Student: The surface here belongs to the dinitrogenase iron-molybdenum cofactor protein from Terrabacteria group, possibly one domain of it. An antibody covers neighboring strands, a loop and a helix. These are the sequences, each chain numbered sequentially from its first residue.
Target: MRYAIAANGSDVAPHFGRCERYVIVDIANGAEVAREELANPGHEPGLLPRLLNEEGVAYVVAGGAGPRAVNLLAEMNMGIFVGISGSIDEAIERIIKGELEPGESTCEH
Starting antibody, heavy-chain then light-chain: VH: EVKLQESGGGLVQPGGSLKLSCATSGFDFSFYAMYWVRQTPEKRLEWVAYIRGVGSSTYYPDTVKGRFTISRDNAKNTLYLQMSRLKSEDTAMYYCARRNKHLALDYWGQGTTVTVSS VL: DIVLTQSPSSLSASLGDTITITCHASQNIYYMLSWYQQKPGNIPKLLIYKASDLHTGVPSRFSGSGSGTGFTLTISSLQPEDIATYYCQQYLSRPRTFGGGTKLEIK

Here is the predicted structure of the unmutated complex.
Amino acid sequence: MRYAIAANGSDVAPHFGRCERYVIVDIANGAEVAREELANPGHEPGLLPRLLNEEGVAYVVAGGAGPRAVNLLAEMNMGIFVGISGSIDEAIERIIKGELEPGESTCEH
Amino acid sequence: EVKLQESGGGLVQPGGSLKLSCATSGFDFSFYAMYWVRQTPEKRLEWVAYIRGVGSSTYYPDTVKGRFTISRDNAKNTLYLQMSRLKSEDTAMYYCARRNKHLALDYWGQGTTVTVSS
Amino acid sequence: DIVLTQSPSSLSASLGDTITITCHASQNIYYMLSWYQQKPGNIPKLLIYKASDLHTGVPSRFSGSGSGTGFTLTISSLQPEDIATYYCQQYLSRPRTFGGGTKLEIK
């Protein structure tokens, strides 16, 4: 299962589309088996969901996302966990343990 | 210093096989997706294979799918291209190239020539 | 497949000139386009990514522009070392495709 974690520094970013980068991780058999980074190419309508789909991402992890972004991800058969904060490594550990739970979005809009 | 060096090219008959190697150094090889790109005698550039940093995903254009296999050995910092059932249209200079975080090919090897001729 | 059509296929220019090379994509690729330079007898080298961002070490006389389907590479103050073939490449969708190239000569 492949996840894209929106990231600023060592932490999960508060907004899916306005992060520095995406940490792309593969989780299999209760372990992280791959990690790669993708610089955020910029915020254009439809671009980020399409690029993440080309990378084979199944789920996005971020603090928040707008309803349009969530709908575009869903149209491409990608899910999203919003309301996620803390370090990237903590988020990965919670994914591995099946303990990643969405909360309220950190986006103001 | 980032370095990429291909080897293993040569002359083969149609239907033959070759395995190309790309030795890498000067960077953490496992962090980078890699490509094989070929340049035909007409100077056209064509992508022929892609592999993720740990080999978890591979992709090929229809022109080589089923005949070419990309692989990597991250412990040896080496990328490979196994080519089978070679055709005259596979004659080209073959480059390995590194994909950077911006998805561009920022480093290319010197290339190795494959000639498919009877 | 996304087809990239470069124009012109070749051109000659004088030292100090400004020239432009175009690349047309058969469908919207946003700004997911790169430019490569291949000097005679040499390997391709990355010049520009994201349509307009200069790769490290590329002289500022190179610039790129465009989005969607229309893109340009501009070389100002043409130098002797700019003799090369220039290729565009789209990297939005697989298969990643290249333009046919533009051969630049300096007269």
What holds the two together?

Tutor: Both the structures and the binding effects are predictions, and they could be wrong. In the model, the heavy-chain mostly covers the strands. Its R52 forms salt bridges with target D26 and E36, despite sitting near target R2, a like charge. Its R99 bridges target E36 and E55, while K101 and H102 pack against target A39 and L103 against target L38. The light-chain covers the loop and helix: Y30, Y31 and M32 lie among target P41, E44, L47 and L51, K50 hydrogen-bonds to the backbone of P41, L92 and S93 meet R50, and R94 pairs with E54.

Student: Take heavy-chain A33->N + V54->F against the parent, here the starting design. Which is predicted to bind more strongly?

Tutor: Neither; they look equivalent in the predictions, so the parent stays. Heavy-chain A33 hardly meets target E36, whereas N33 hydrogen-bonds to it. F54 still packs against target A34, as V54 does. The contacts don't show why the added hydrogen bond brings no gain.

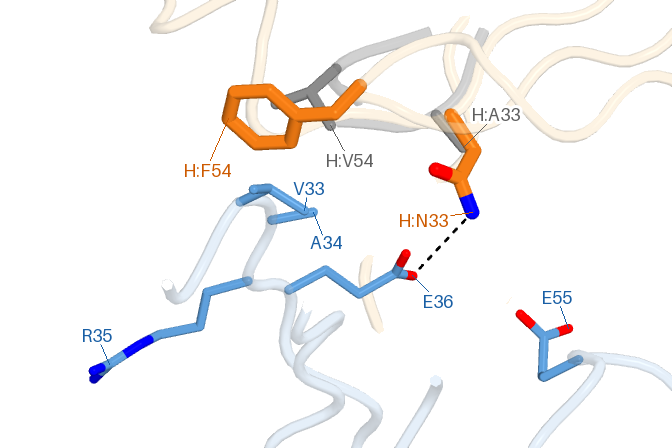
Old side chains in gray and new ones in orange for heavy-chain A33->N + V54->F, with target V33, A34, R35, E36 and E55 in blue. Dashes in these pictures mark polar contacts in a single prediction; the text follows the consensus of the predictions, so the two can differ.

Student: I'm curious whether heavy-chain K101->S + light-chain R94->K leaves the target bound more firmly than the parent does.

Tutor: Yes, more firmly, by prediction, and both mutations carry forward into a new parent. Heavy-chain K101 packs against target A39; S101 packs against target L38 instead and keeps the backbone-to-backbone hydrogen bond with A39. Light-chain K94 keeps the salt bridge to target E54 and the hydrogen bond to its backbone, but packs against it less. Perhaps a small residue suits the heavy-chain site better than a long charged one, though the pair can't say which mutation helps.

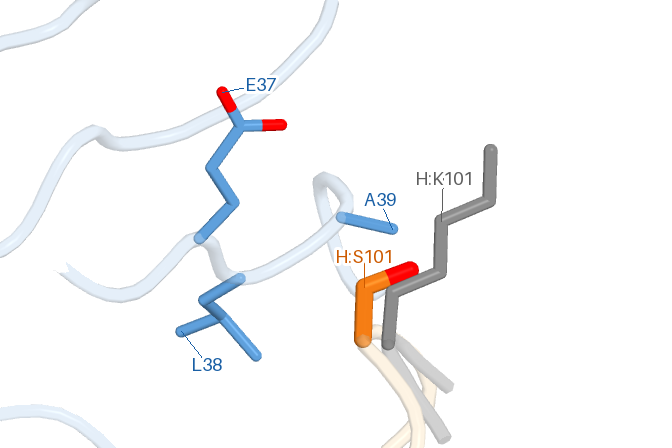
Heavy-chain K101->S, with target E37, L38 and A39.

Student: Does heavy-chain L103->I retain, exceed or fall short of the parent's binding?

Tutor: It is predicted to fall short, so the parent is unchanged. I103 still packs against target L38, and light-chain L92 even gains contact with target L51. Both side chains are greasy and equal in size, so the likely difference is shape: isoleucine branches closer to the backbone and may fill the space less well.

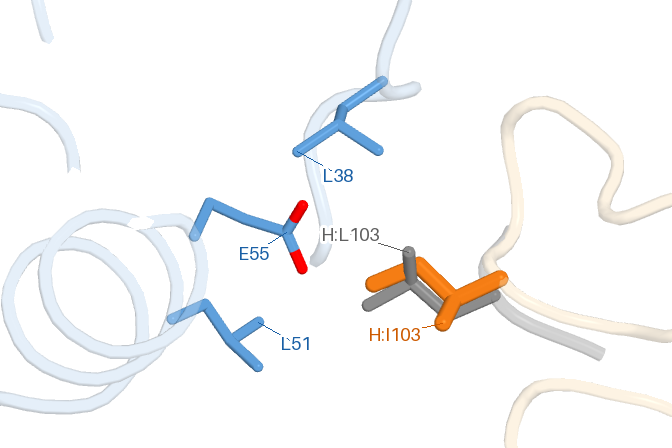
Heavy-chain L103->I, with target L38, L51 and E55.

Student: Does heavy-chain R52->W + light-chain Y30->N improve binding to the target?

Tutor: No, it makes predicted binding far worse, and neither mutation is kept. In this parent, heavy-chain R52 forms salt bridges with target D26, E36 and E55, and light-chain Y30 packs against target E44 and L47. The model can't place either replacement with confidence. Tryptophan has no charge to offer those acids, which may be part of the loss, but the two mutations aren't separated.

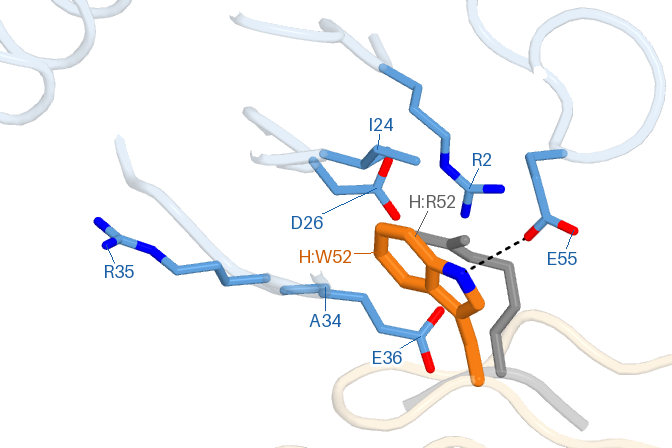
Heavy-chain R52->W, with target R2, I24, D26, A34, R35, E36 and E55.

Student: With heavy-chain S101->F + light-chain M32->Y, does the binder become less sticky toward the target?

Tutor: Yes, much less sticky, according to the predictions; the parent stands. Heavy-chain S101 sits against target L38 with a backbone hydrogen bond to A39, and light-chain M32 packs against target L47 and L51. Neither new ring has a trustworthy position in the model. Both sites may lack room for a bulky ring, though the pair leaves open which one matters.

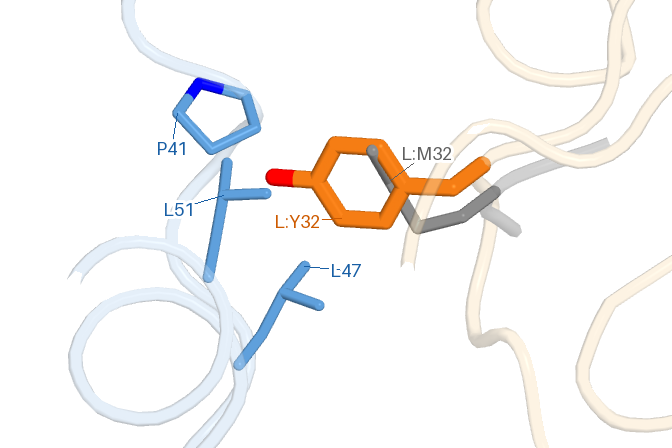
Light-chain M32->Y, with target P41, L47 and L51.

Student: Does heavy-chain R52->K + G53->K improve complementarity at the interface?

Tutor: No, binding is predicted to worsen greatly, and the parent remains. K52 keeps the positive charge and the salt bridge to target E55, but loses those to D26 and E36 while staying near R2. K53 does gain contacts, packing against target R35 and E36 and hydrogen-bonding to the backbone of R35. Putting another positive charge beside R35 may be costly, but the share owed to each lysine is unknown.

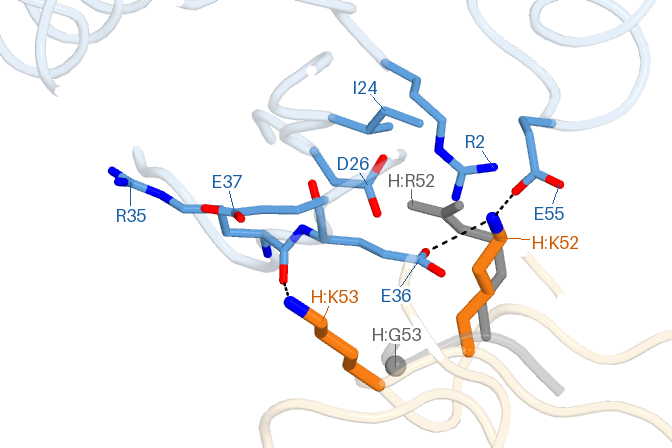
Heavy-chain R52->K + G53->K, with target R2, I24, D26, R35, E36, E37 and E55.

Student: Rank heavy-chain S101->K + light-chain M32->E against the parent: which binds more strongly?

Tutor: The parent, by a wide margin in the predictions, so it stays. The contacts at stake are again heavy-chain S101 with target L38 and A39, and light-chain M32 with target L47 and L51. Neither new side chain is placed reliably. A charged glutamate beside two leucines is a plausible problem, but the lysine changes at the same time.

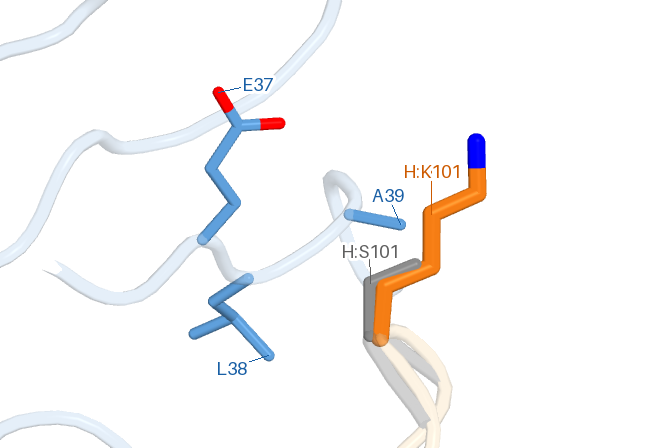
Heavy-chain S101->K laid onto the earlier design's pose, with target E37, L38 and A39.

Student: Would heavy-chain V54->S leave the target bound more firmly than the parent does?

Tutor: No, just as firmly, as far as the predictions can tell; V54 stays. S54 still packs against target A34. Nearby, heavy-chain R52 loses its salt bridge to target E55 but packs against E36, and the backbone of heavy-chain G53 hydrogen-bonds to E36. These gains and losses may roughly cancel.

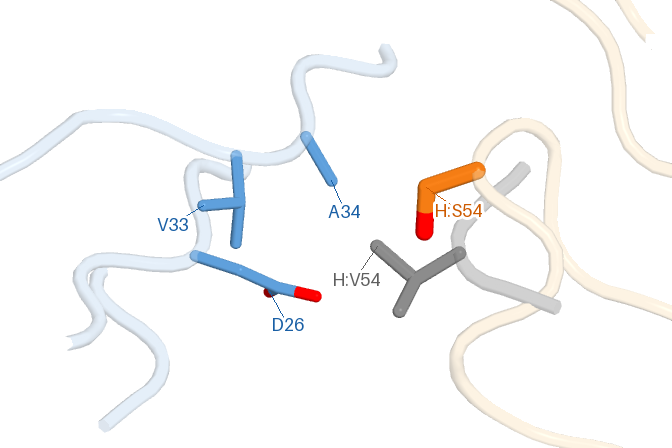
Heavy-chain V54->S, with target D26, V33 and A34.

Student: Does light-chain Y30->N + K50->T retain, exceed or fall short of the parent's binding?

Tutor: It falls far short in the predictions, and the parent is kept. Y30 packs against target E44 and L47, and the K50 side chain hydrogen-bonds to the backbone of P41. The model is unsure where N30 and T50 go. Both replacements are smaller, so they may reach the target less well, but their effects can't be told apart.

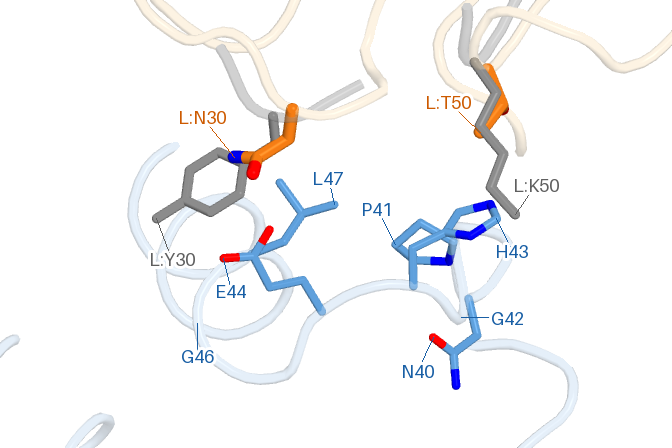
Light-chain Y30->N + K50->T, with target N40, P41, G42, H43, E44, G46 and L47.

Student: Does light-chain M32->I improve binding to the target?

Tutor: Yes, it is predicted to, and I32 joins the parent. M32 packs against target L47 and L51, while I32 is seen packing only against L47, so the contact list doesn't explain the gain. One possibility is that isoleucine, still greasy but stiffer, gives up less freedom on binding.

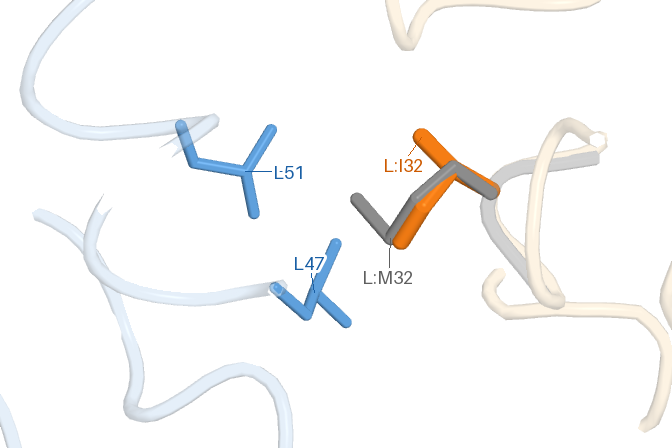
Light-chain M32->I, with target L47 and L51.

Student: With heavy-chain S30->T + S101->H, does the binder become less sticky toward the target?

Tutor: No, equally sticky by prediction, so the parent doesn't change. T30, like S30, only grazes target R35. H101 keeps the backbone hydrogen bond with A39, packs against E37 and hydrogen-bonds to that residue's backbone. Why these extra contacts add nothing isn't clear from the model.

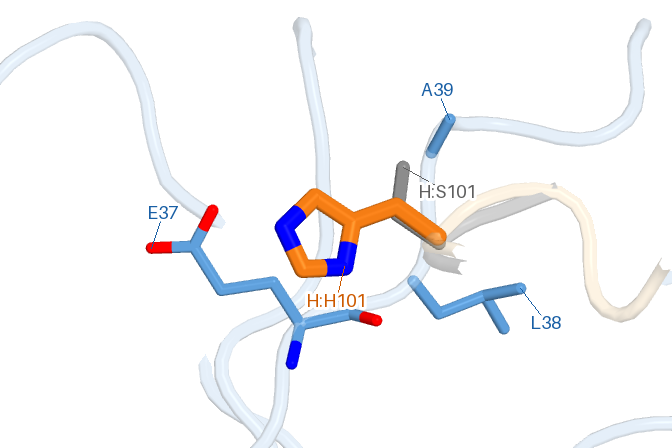
Heavy-chain S101->H, with target E37, L38 and A39.

Student: Does light-chain L92->W improve complementarity at the interface?

Tutor: No, predicted binding worsens greatly, and L92 stays. The leucine packs against target R50, whereas the tryptophan has no dependable placement. As this is a single mutation, the loss belongs to it; the likeliest reason is that the large side chain doesn't fit.

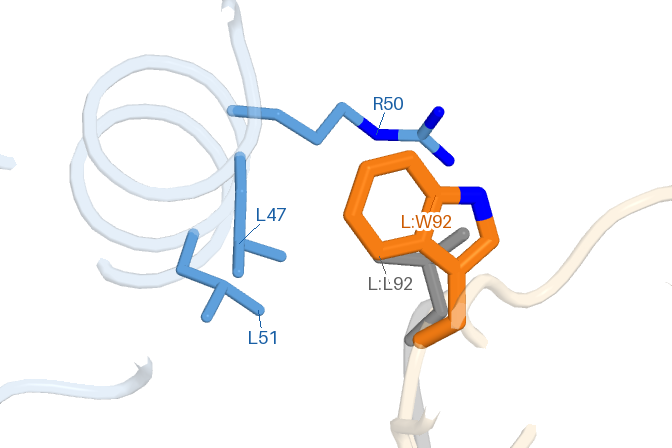
Light-chain L92->W, with target L47, R50 and L51.

Student: Rank heavy-chain S30->W + F31->S against the parent: which binds more strongly?

Tutor: The variant appears stronger in the predictions, and both mutations carry forward. S30 hardly meets target R35, while W30 packs against A34 and R35. Position 31 only grazes R35 and E36 before and after. Heavy-chain R52 also gains packing on target I24, while V54 loses its contact with A34. The broad tryptophan probably covers more surface, though F31->S isn't tested apart from it.

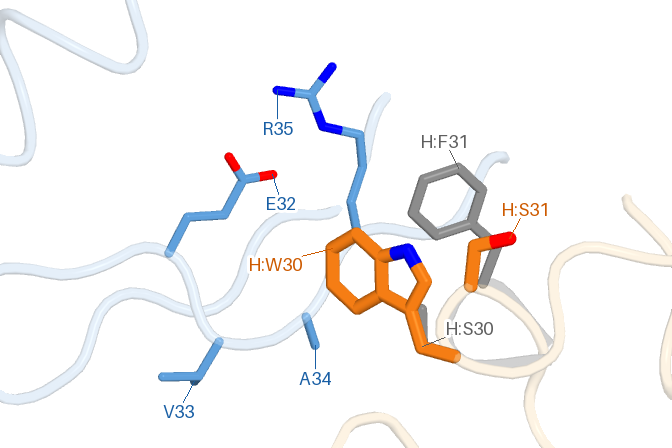
Heavy-chain S30->W + F31->S, with target E32, V33, A34 and R35.

Student: Does light-chain I32->V leave the target bound more firmly than the parent does?

Tutor: No, just as firmly, the predictions suggest, so I32 stays. I32 packs against target L47 and L51, and V32 only against L47. Light-chain L92 also loses L51, but heavy-chain W30 gains packing on target E32 and S101 on L38. Valine is slightly smaller yet still greasy, which may be why little changes.

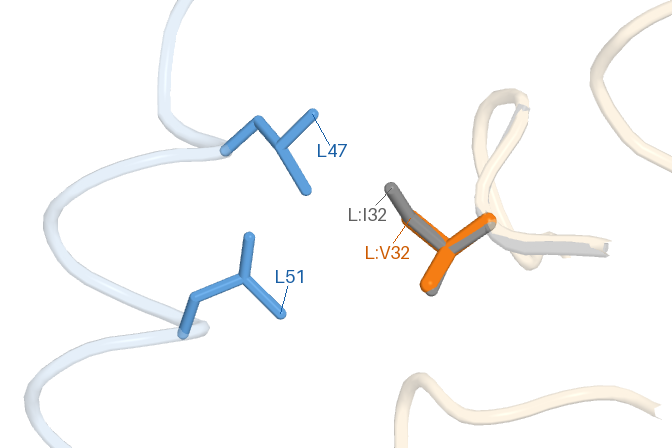
Light-chain I32->V, with target L47 and L51.

Student: Does heavy-chain N100->T + light-chain R96->L retain, exceed or fall short of the parent's binding?

Tutor: It falls far short by prediction, and the parent is retained. Neither position has a steady target contact before or after. Elsewhere, heavy-chain R52 loses its contacts with target I24 and light-chain S93 its hydrogen bond to R50, while heavy-chain R52 gains a salt bridge to E55 and the backbones of A33 and G53 gain hydrogen bonds to E36. This mixed picture doesn't explain so large a drop.

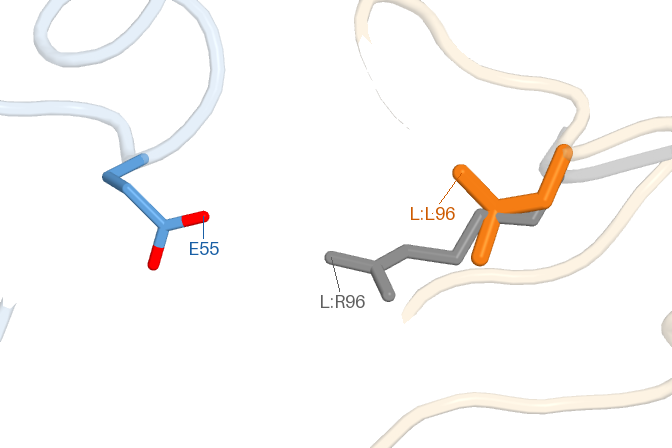
Light-chain R96->L, with target E55.

Student: Which design comes out on top overall, and what does it carry?

Tutor: The current parent, predicted to bind far better than the starting design. It carries heavy-chain S30->W, F31->S and K101->S, plus light-chain M32->I and R94->K.
Final antibody, heavy-chain then light-chain: VH: EVKLQESGGGLVQPGGSLKLSCATSGFDFWSYAMYWVRQTPEKRLEWVAYIRGVGSSTYYPDTVKGRFTISRDNAKNTLYLQMSRLKSEDTAMYYCARRNSHLALDYWGQGTTVTVSS VL: DIVLTQSPSSLSASLGDTITITCHASQNIYYILSWYQQKPGNIPKLLIYKASDLHTGVPSRFSGSGSGTGFTLTISSLQPEDIATYYCQQYLSKPRTFGGGTKLEIK

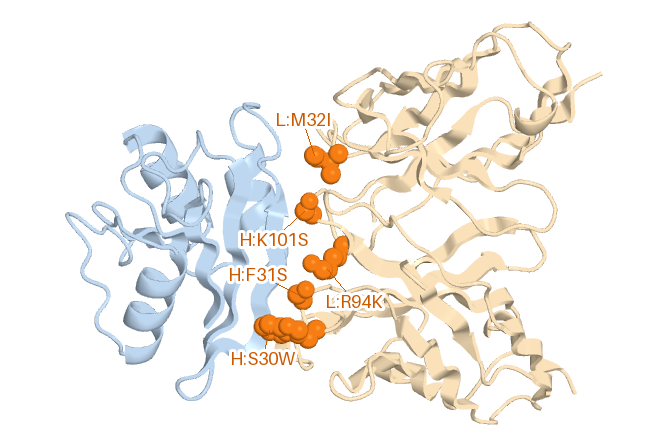
The whole final complex, with the target in pale blue, the binder in pale orange and the side chains that differ from the start as orange spheres.

Student: So what does this target want from a binder?

Tutor: Beside target D26 and E36, the predictions favor arginine at heavy-chain 52; tryptophan and lysine both fare far worse there, though each arrives with another mutation. Against target L38, they favor leucine at heavy-chain 103 over isoleucine. Near A39, serine at heavy-chain 101 does well and histidine holds level, while phenylalanine and lysine appear only in pairs that lose badly. Over A34 and R35, a broad tryptophan at heavy-chain 30 looks useful, with F31->S sharing any credit. Heavy-chain 54 seems tolerant.

On the light-chain, position 32 wants a compact, greasy side chain facing L47 and L51: isoleucine beats methionine and valine matches it, while tyrosine and glutamate sit in heavily losing pairs. Leucine suits position 92, and tryptophan there is best avoided. Tyrosine at 30 is worth keeping, since asparagine features in two large losses, both shared. A positive residue at 94 can pair with E54, and lysine serves there in the final design. Leave K50, R96 and heavy-chain N100 alone unless each can be tested singly.